# Varying a minibinder against a DUF309 protein

The target is a DUF309 domain-containing protein from Sulfurospirillum.

Target sequence: MKAIEHFLEVVSKDEFVEGHEVLEEEWKRLKHTPMFENEAKILKGLINASTALALACKGKKEGAIRVWQTYEKYAPLIQITPSESQALYQKAQKLLAQKYTLYM

Starting minibinder, 92 residues: MLEEILERIVRESLDPDKTVEFAVRAAFDDESEAEQLRLIREGREKLKEGAEGAAKSLVAKMRERDPPDDIDLYVGYAEVLADDRNEALAAA

Co-folded model of the target and the binder:
């Protein structure tokens, strides 16, 4: 299972700490690979969104807002970055918008 | 700013020693276990001087490796774990 597919699964179940954890290894691998700079930033954004939702669920509003802002910074890269996983990143963006409405 | 945020998390923690560990493992998980344990011990030593000293020391080490918004993520993750720990301790 691809890391992004695992992310979609756990975030859909409101397992937001898991959403951070399942993408972390792939993010750190890609951030050291120049060819994948934009995709690494997309993953960083998704990790931030999941962590922000975890903070929001705990009533840590200031932290949640701060961390979510990093997702907002990098989310636009999803539309403009060619990737075999682009459709899955767009699906994640839609899912995160739904969770934002529920918890933020 | 990052230093002040982490300081507050540590100061508000019911288990500050564990919170130092959460922060180190978030930021330095790609280092060896031995290096992570060394950083944890160093952070806990600074904690004896207060939450401000520990937070400033940890953030300074993170800044040597990482840009501010990566550090912001590590601090946010540490906050989640510290709150989980507080809840567990309050329930016990």
């Amino acid at each position: 299972m691809k890391a992004i597919e695992h992310f979609l699964e756990v975030v859909s179940k409101d397992e937001f700490v898991e959403g951070h954890e399942v993408l972390e290894e792939e993010w750190k691998r890609l951030k050291h690979t120049p060819m994948f700079e934009n995709e690494a930033k997309i993953l960083k954004g998704l990790i931030n969104a999941s962590t922000a939702l975890a903070l929001a669920c705990k009533g840590k509003k200031e932290g949640a807002i701060r961390v979510w802002q990093t997702y907002e910074k990098y989310a636009p890269l999803i539309q403009i970055t060619p990737s075999e996983s682009q459709a899955l990143y767009q699906k994640a963006q839609k899912l995160l918008a739904q969770k934002y409405t529920l918890y933020m | 700013m990052l230093e002040e945020i982490l300081e507050r998390i540590v100061r508000e923690s019911l288990d500050p020693d564990k919170t130092v560990e959460f922060a180190v493992r978030a930021a330095f998980d790609d280092e060896s276990e031995a290096e992570q344990l060394r950083l944890i011990r160093e952070g806990r030593e600074k904690l004896k001087e207060g939450a401000e000293g520990a937070a400033k020391s940890l953030v300074a080490k993170m800044r040597e490796r990482d840009p501010p918004d990566d550090i912001d993520l590590y601090v946010g993750y540490a906050e989640v774990l510290a709150d989980d720990r507080n809840e567990a301790l309050a329930a016990a």

Every structure and every effect on binding described here is computed, not measured.

## Helix 5 and its neighbours

Suppose the binder takes on D69H, L73A and E79K. Its Asp69 pairs with target Lys44 and Lys73 and hydrogen-bonds to target Tyr74; its Leu73 nestles among target His20, Trp27, Ile47, Asn48 and Thr51; its Glu79 rests on target Leu55. What happens to binding?

It probably weakens sharply, so the starting design remains the incumbent, the best so far. The mutant cannot be placed reliably on the target. Lost charge pairing and lost hydrophobic bulk could both contribute.

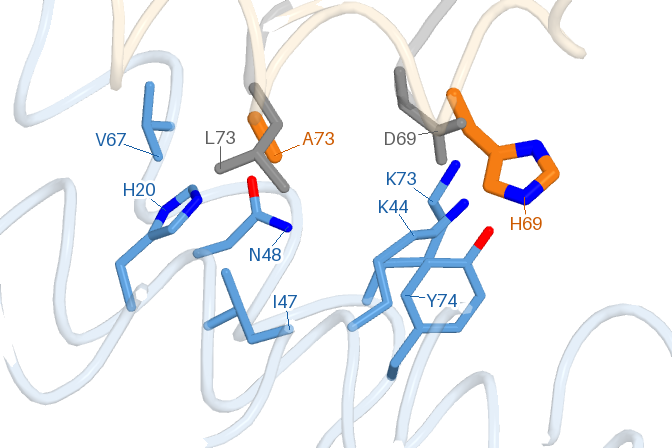
L73A and D69H overlaid on the incumbent's pose near target His20, Lys44, Ile47 and Lys73, with old side chains gray, new ones orange and target residues blue. The close-ups each come from a single predicted structure, whose polar contacts are dashed; a bond that most other predictions lack is treated as absent in the text.

In which direction do A27D and D70N push binding? Binder Ala27 grazes target Lys28, while binder Asp70 lies against target Trp27 and forms salt bridges with Lys31 and Lys44.

Steeply downward, the prediction says, with no dependable bound structure. Asparagine keeps aspartate's shape without its charge, which may matter between two lysines, though A27D could share the blame.

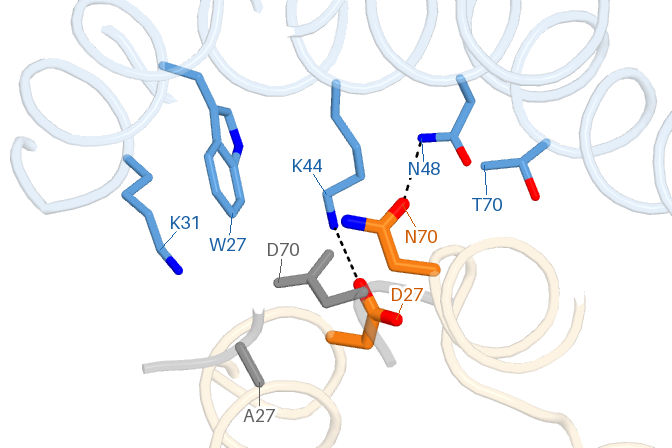
D70N and A27D, with target Trp27, Lys31 and Lys44.

What do D69W, V80W and D84Y do to the interaction? Besides the lysine-paired Asp69, they replace binder Val80, which touches target Ala54, Leu55 and Lys58, and binder Asp84, which pairs with that same Lys58.

They are predicted to loosen it greatly, leaving the binder's position uncertain. Three large aromatics may be hard to fit, and two negative charges go with the swap.

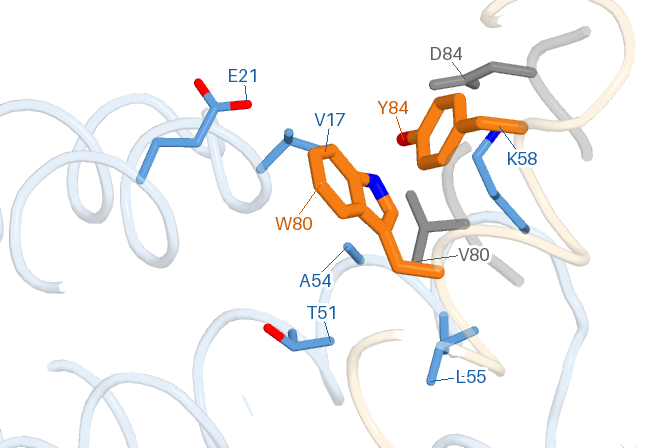
V80W and D84Y on the incumbent's pose, beside target Ala54, Leu55 and Lys58.

What if R8Y, L73F and E87D are introduced? Binder Arg8 and Glu87 form salt bridges with target Glu62 and Lys58 respectively, and binder Leu73 fills the patch by target His20 and Trp27.

Binding would likely be far weaker, and no clear arrangement emerges. A rigid phenyl ring may crowd the leucine's site, but both salt bridges are also at risk.

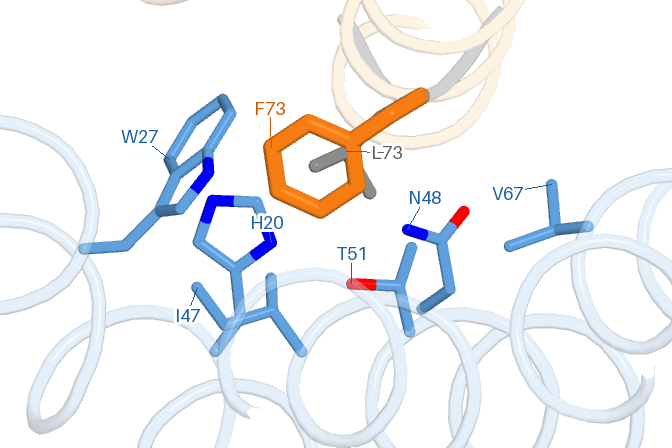
L73F on the incumbent's pose, among target His20, Trp27, Ile47 and Thr51.

Which way do D69Q, Y74H and E79W move binding? Binder Asp69 pairs with target Lys44 and Lys73, the binder's Tyr74 leans on target Trp27, and its Glu79 meets target Leu55.

Far downward, as modelled. Gln69 keeps the hydrogen bond to the target's Tyr74 but forms no salt bridges, His74 finds no lasting partner, and Trp79 lies against target Leu55 and Lys60. Binder Ile5, Asp66 and Asp70 also lose contacts. The tryptophan's packing apparently cannot repay these losses.

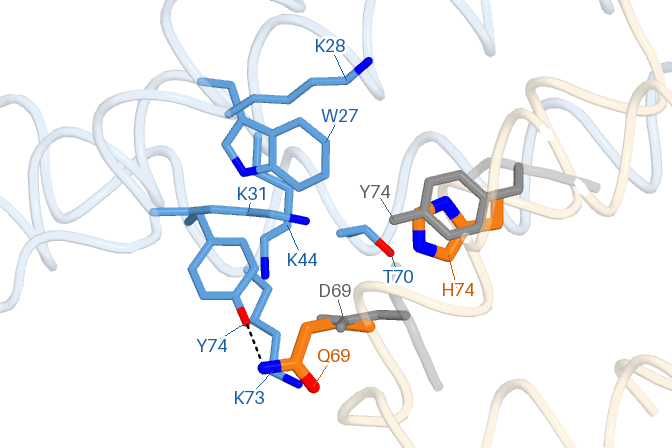
D69Q and Y74H, with target Trp27, Lys44, Lys73 and Tyr74.

## Around the target's Trp27 and Lys28

How do A27Q, D70S and E87M affect the interaction? Binder Ala27 brushes target Lys28, binder Asp70 bridges target Lys31 and Lys44, and binder Glu87 pairs with target Lys58.

They loosen it severely in the prediction, which settles on no trustworthy complex. Removing acids that face lysines is a plausible cause, though no single change is isolated.

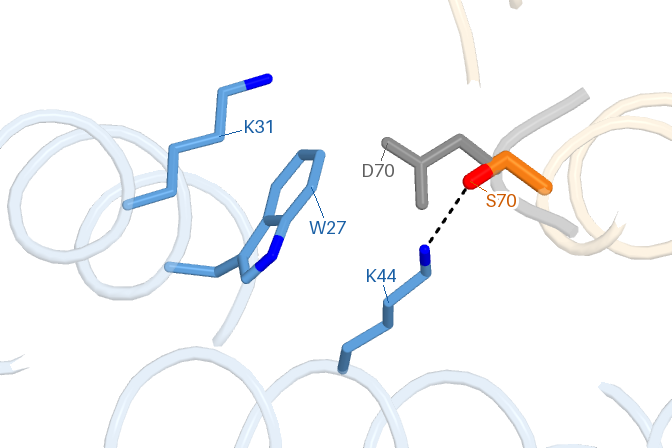
D70S beside target Trp27, Lys31 and Lys44.

Suppose D29A and E79V go in. The binder's loop residue Asp29 pairs with target Lys28 but sits near the like-charged Glu24, and binder Glu79 touches target Leu55. How does binding respond?

It probably falls a long way. With no credible placement for the mutant, contacts cannot explain why. Valine's poor fit in helices is one possibility.

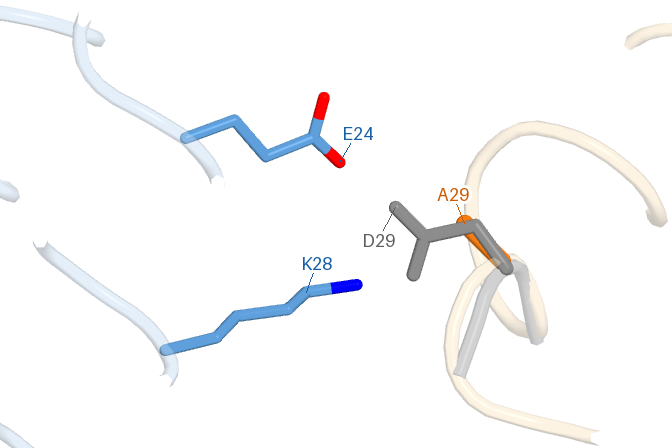
D29A on the incumbent's pose, near target Glu24 and Lys28.

## The surface around the target's His20

In which direction do L73V and V80E send binding? Binder Leu73 reaches target His20, Trp27 and Ile47, among others, and binder Val80 covers target Ala54 and Leu55.

Strongly downward, by computation, and the bound geometry is unresolved. Valine shortens one hydrophobic contact, while glutamate brings a charge to a largely nonpolar spot, which could be costly.

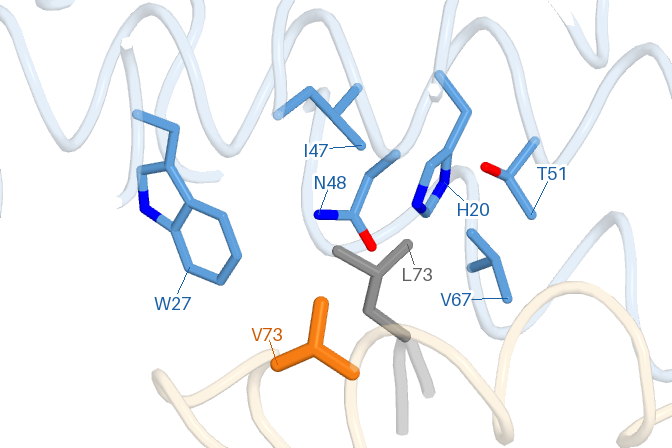
L73V on the incumbent's pose, with target His20, Trp27, Ile47 and Asn48.

What do Y77N and E87I do to the interaction? Binder Tyr77 lies across target His20 and Glu21, hydrogen-bonding to the latter, and binder Glu87 pairs with target Lys58.

They are expected to loosen it. Asn77 still touches His20 but misses Glu21, and Ile87 has no stable contact. Nearby, binder Asp72 gains a hydrogen bond to target Thr70, while binder Asp69 loses its bridge to target Lys44. The lost polar pairings seem to outweigh the gains.

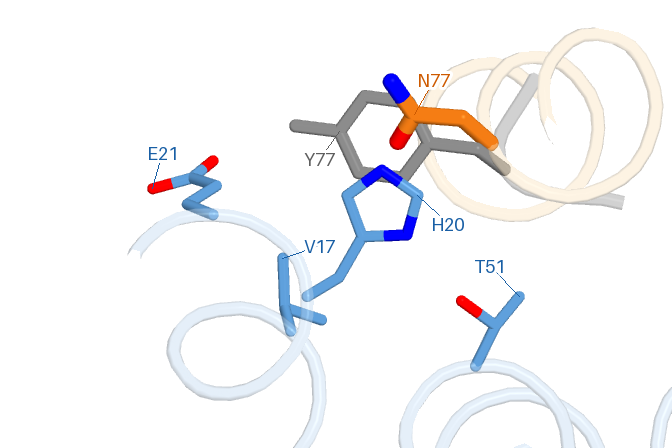
Y77N, with target Val17, His20, Glu21 and Thr51.

What happens with D69Y and Y77L? These replace the binder's acid facing target Lys44 and Lys73 and its ring over target His20 and Glu21.

Binding likely weakens a great deal, and no convincing complex forms in the model. Tyrosine cannot make Asp69's salt bridges, nor leucine Tyr77's hydrogen bond, so either loss could be responsible.

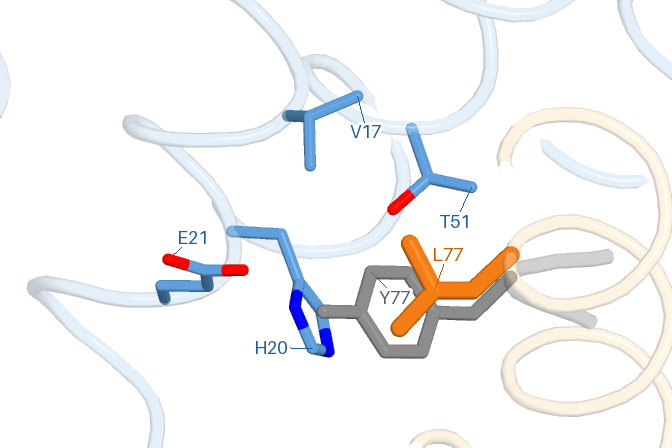
Y77L near target Val17, His20 and Glu21.

## Facing the target's Leu55, Lys58 and Lys60

Which way do D83S and D84E push binding? Binder Asp83 forms salt bridges with target Lys58 and Lys60, and binder Asp84 with Lys58 alone.

Upward, according to the prediction, and this mutant becomes the incumbent with both changes. Ser83 gives up the salt bridges but still touches Lys58, while Glu84 both pairs with that lysine and lies along it. One longer acid may serve better here than two adjacent short ones, though the changes are not tested separately.

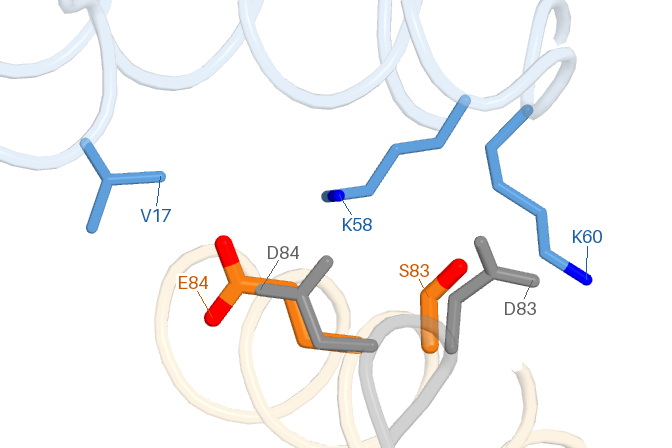
D83S and D84E, with target Val17, Lys58 and Lys60.

What do D70Q, S83Y and E87D do to the interaction? Binder Asp70 sits on target Trp27 between Lys31 and Lys44, while binder Ser83 and Glu87 both contact target Lys58.

The modelled interaction becomes much looser. Gln70 stays on Trp27 but trades its salt bridges for a hydrogen bond to Lys44. Tyr83 moves to target Lys60, and Asp87 keeps the Lys58 bridge. Binder Leu73 and Tyr74 both come off Trp27, and binder Asp66 leaves Lys31, suggesting that Asp70's charge helps seat this whole region.

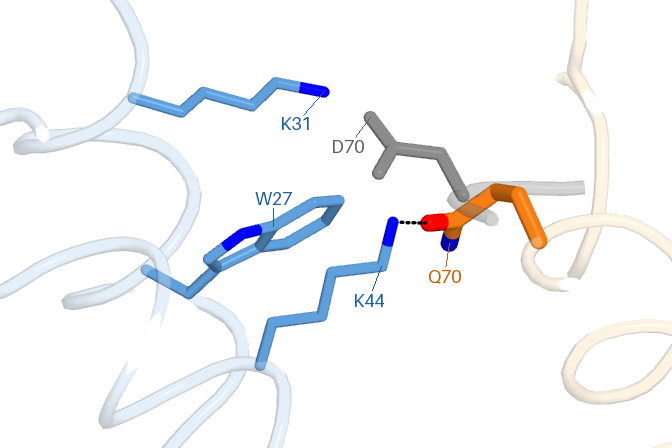
D70Q among target Trp27, Lys31 and Lys44.

Suppose the binder gets E79D and V80M. In the incumbent, its Glu79 touches target Leu55 and pairs with Arg66, and its Val80 rests on target Ala54 and Leu55. What becomes of binding?

It probably weakens. Asp79 stays on Leu55 but switches its salt bridge to target Lys60, and Met80 additionally reaches target Val17, His20 and Thr51. Binder Arg8 and Ala26 gain polar contacts too, so the contacts do not readily explain the decline.

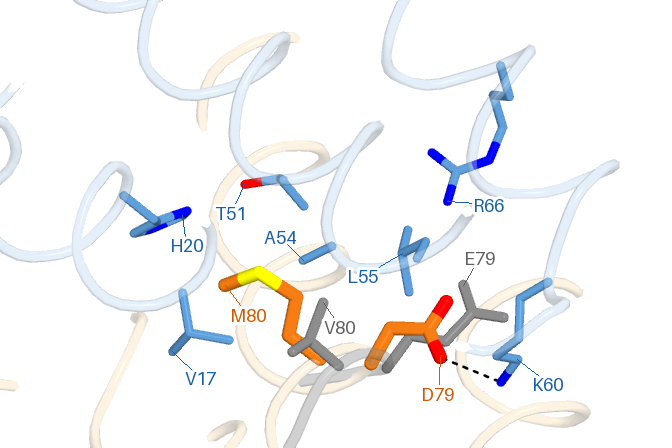
V80M and E79D, with target Val17, His20, Leu55, Lys60 and Arg66.

## The centre of helix 5 and its flanks

In which direction do L73V and A92Q move binding? Binder Leu73 currently touches target His20, Trp27 and Ile47, while Ala92, at the binder's C-terminus, has no regular partner.

Upward in the model, and both changes pass into the new incumbent. Val73 touches target Trp27 and Lys44, Gln92 remains free, and the backbone of binder Ala26 gains a hydrogen bond to target Lys28. The smaller side chain may let the binder settle differently. This also casts suspicion on V80E in the earlier L73V mutant, although the background differs.

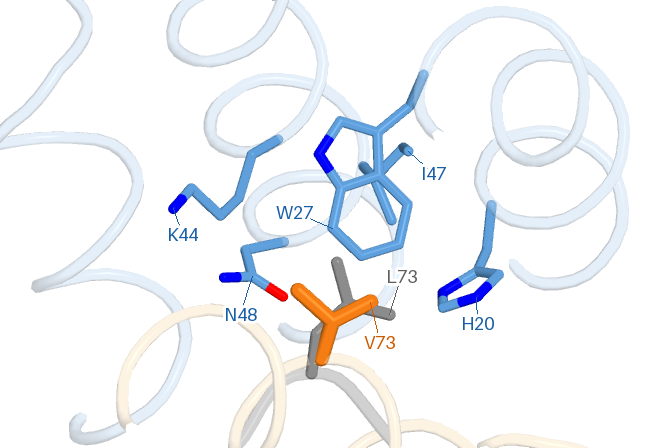
L73V, with target His20, Trp27, Lys44 and Ile47.

How do D29G, V80I and E84K alter the interaction? Binder Asp29 and Glu84 pair with target Lys28 and Lys58 respectively, and binder Val80 now touches target Val17, Ala54 and Leu55.

They are predicted to loosen it. Gly29 loses hold of the target, binder Tyr74 comes off Lys28, Ile80 adds target Thr51, and Lys84 only skims Lys58. Putting a positive charge beside that lysine is a likely cost.

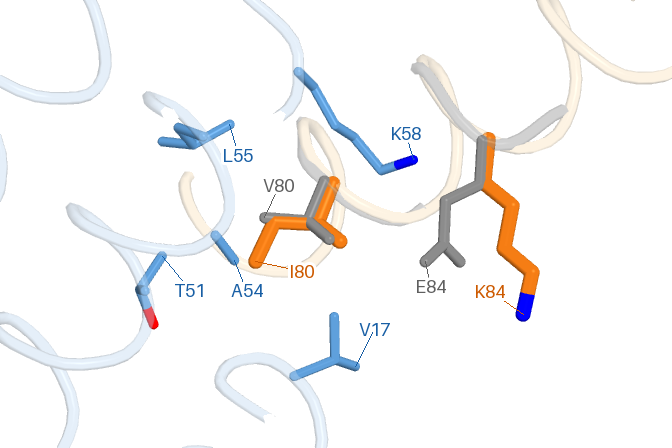
V80I and E84K near target Thr51, Ala54, Leu55 and Lys58.

What if E79Y and E84Y are introduced? Binder Glu79 touches target Leu55 and bridges to Arg66, while binder Glu84 bridges to target Lys58.

Binding would likely drop steeply, and the mutant's position is left in doubt. Both changes exchange an acid for a bulky neutral ring, which probably suits this positively charged area poorly.

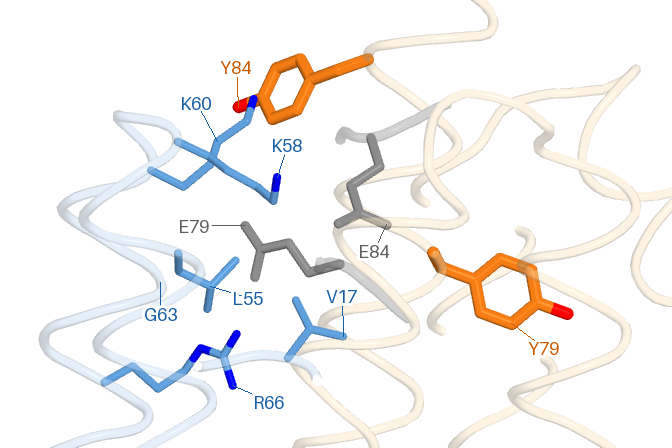
E79Y and E84Y on the incumbent's pose, with target Leu55, Lys58, Lys60 and Arg66.

Which way do D29G, D72L and V73L push binding? Binder Asp29 pairs with target Lys28 close to Glu24, binder Asp72 pairs with target Arg66, and binder Val73 touches target Trp27 and Lys44.

Upward, as computed, making this mutant the incumbent. Gly29 has no lasting contact, Leu72 lies against Arg66, and the restored Leu73 meets target His20, Trp27, Ile47, Asn48 and Thr51. Binder Asp69 regains target Lys44 but loses target Lys73, and binder Ala26 and Tyr74 lose hydrogen bonds. Broader packing and less repulsion from Glu24 may outweigh these losses, though no one change can claim the credit.

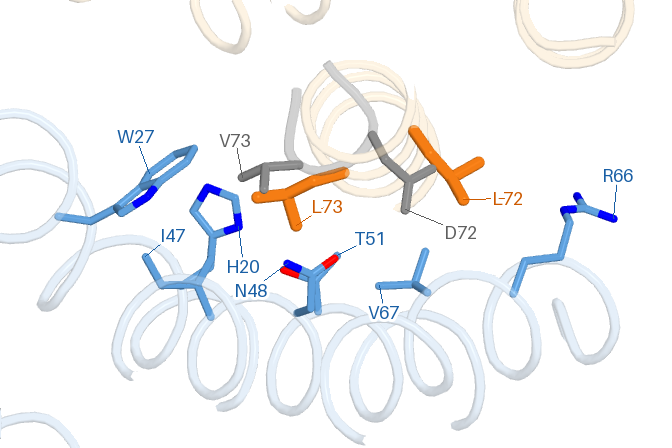
V73L and D72L, with target His20, Trp27, Ile47, Thr51 and Arg66.

## The interface as a whole

That last mutant is the best overall. It differs from the start by D29G, D72L, D83S, D84E and A92Q, and is predicted to bind far better, through a confidently modelled interface.

Final sequence: MLEEILERIVRESLDPDKTVEFAVRAAFGDESEAEQLRLIREGREKLKEGAEGAAKSLVAKMRERDPPDDILLYVGYAEVLASERNEALAAQ

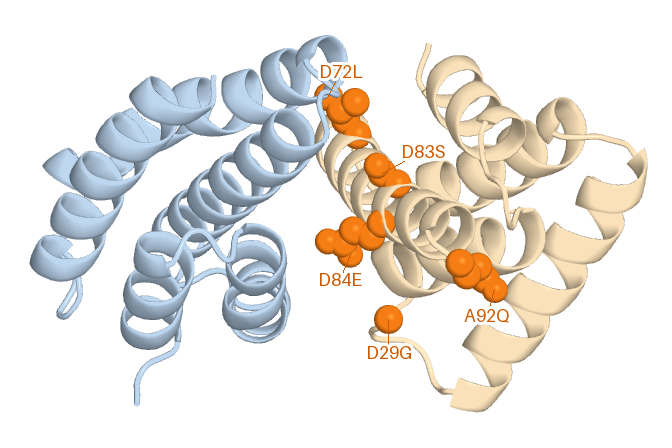
The final complex, with the target pale blue, the binder pale orange and side chains that differ from the start as orange spheres.

The predictions favor a binder whose helix 5 offers a hydrophobic middle with acids at both ends. At one end, Asp69 and Asp70 face target Lys44 and Lys31. At the other, Glu84 and Glu87 meet target Lys58. Every mutant that replaces Asp69, Asp70, Glu79 or Glu87 fares worse, although always in the company of other changes. The binder's acids at 29, 72 and 83 appear dispensable in the right combinations.

In the middle, the favored residues are leucine or valine at binder position 73 against target Trp27, tyrosines at 74 and 77 for target Trp27, His20 and Glu21, and a compact valine at 80 over target Ala54 and Leu55. The predictions argue against neutralizing binder positions 69 and 70, putting lysine or an aromatic at 79 or 84, and adding bulk or charge at 80, even where a larger side chain touches more of the target.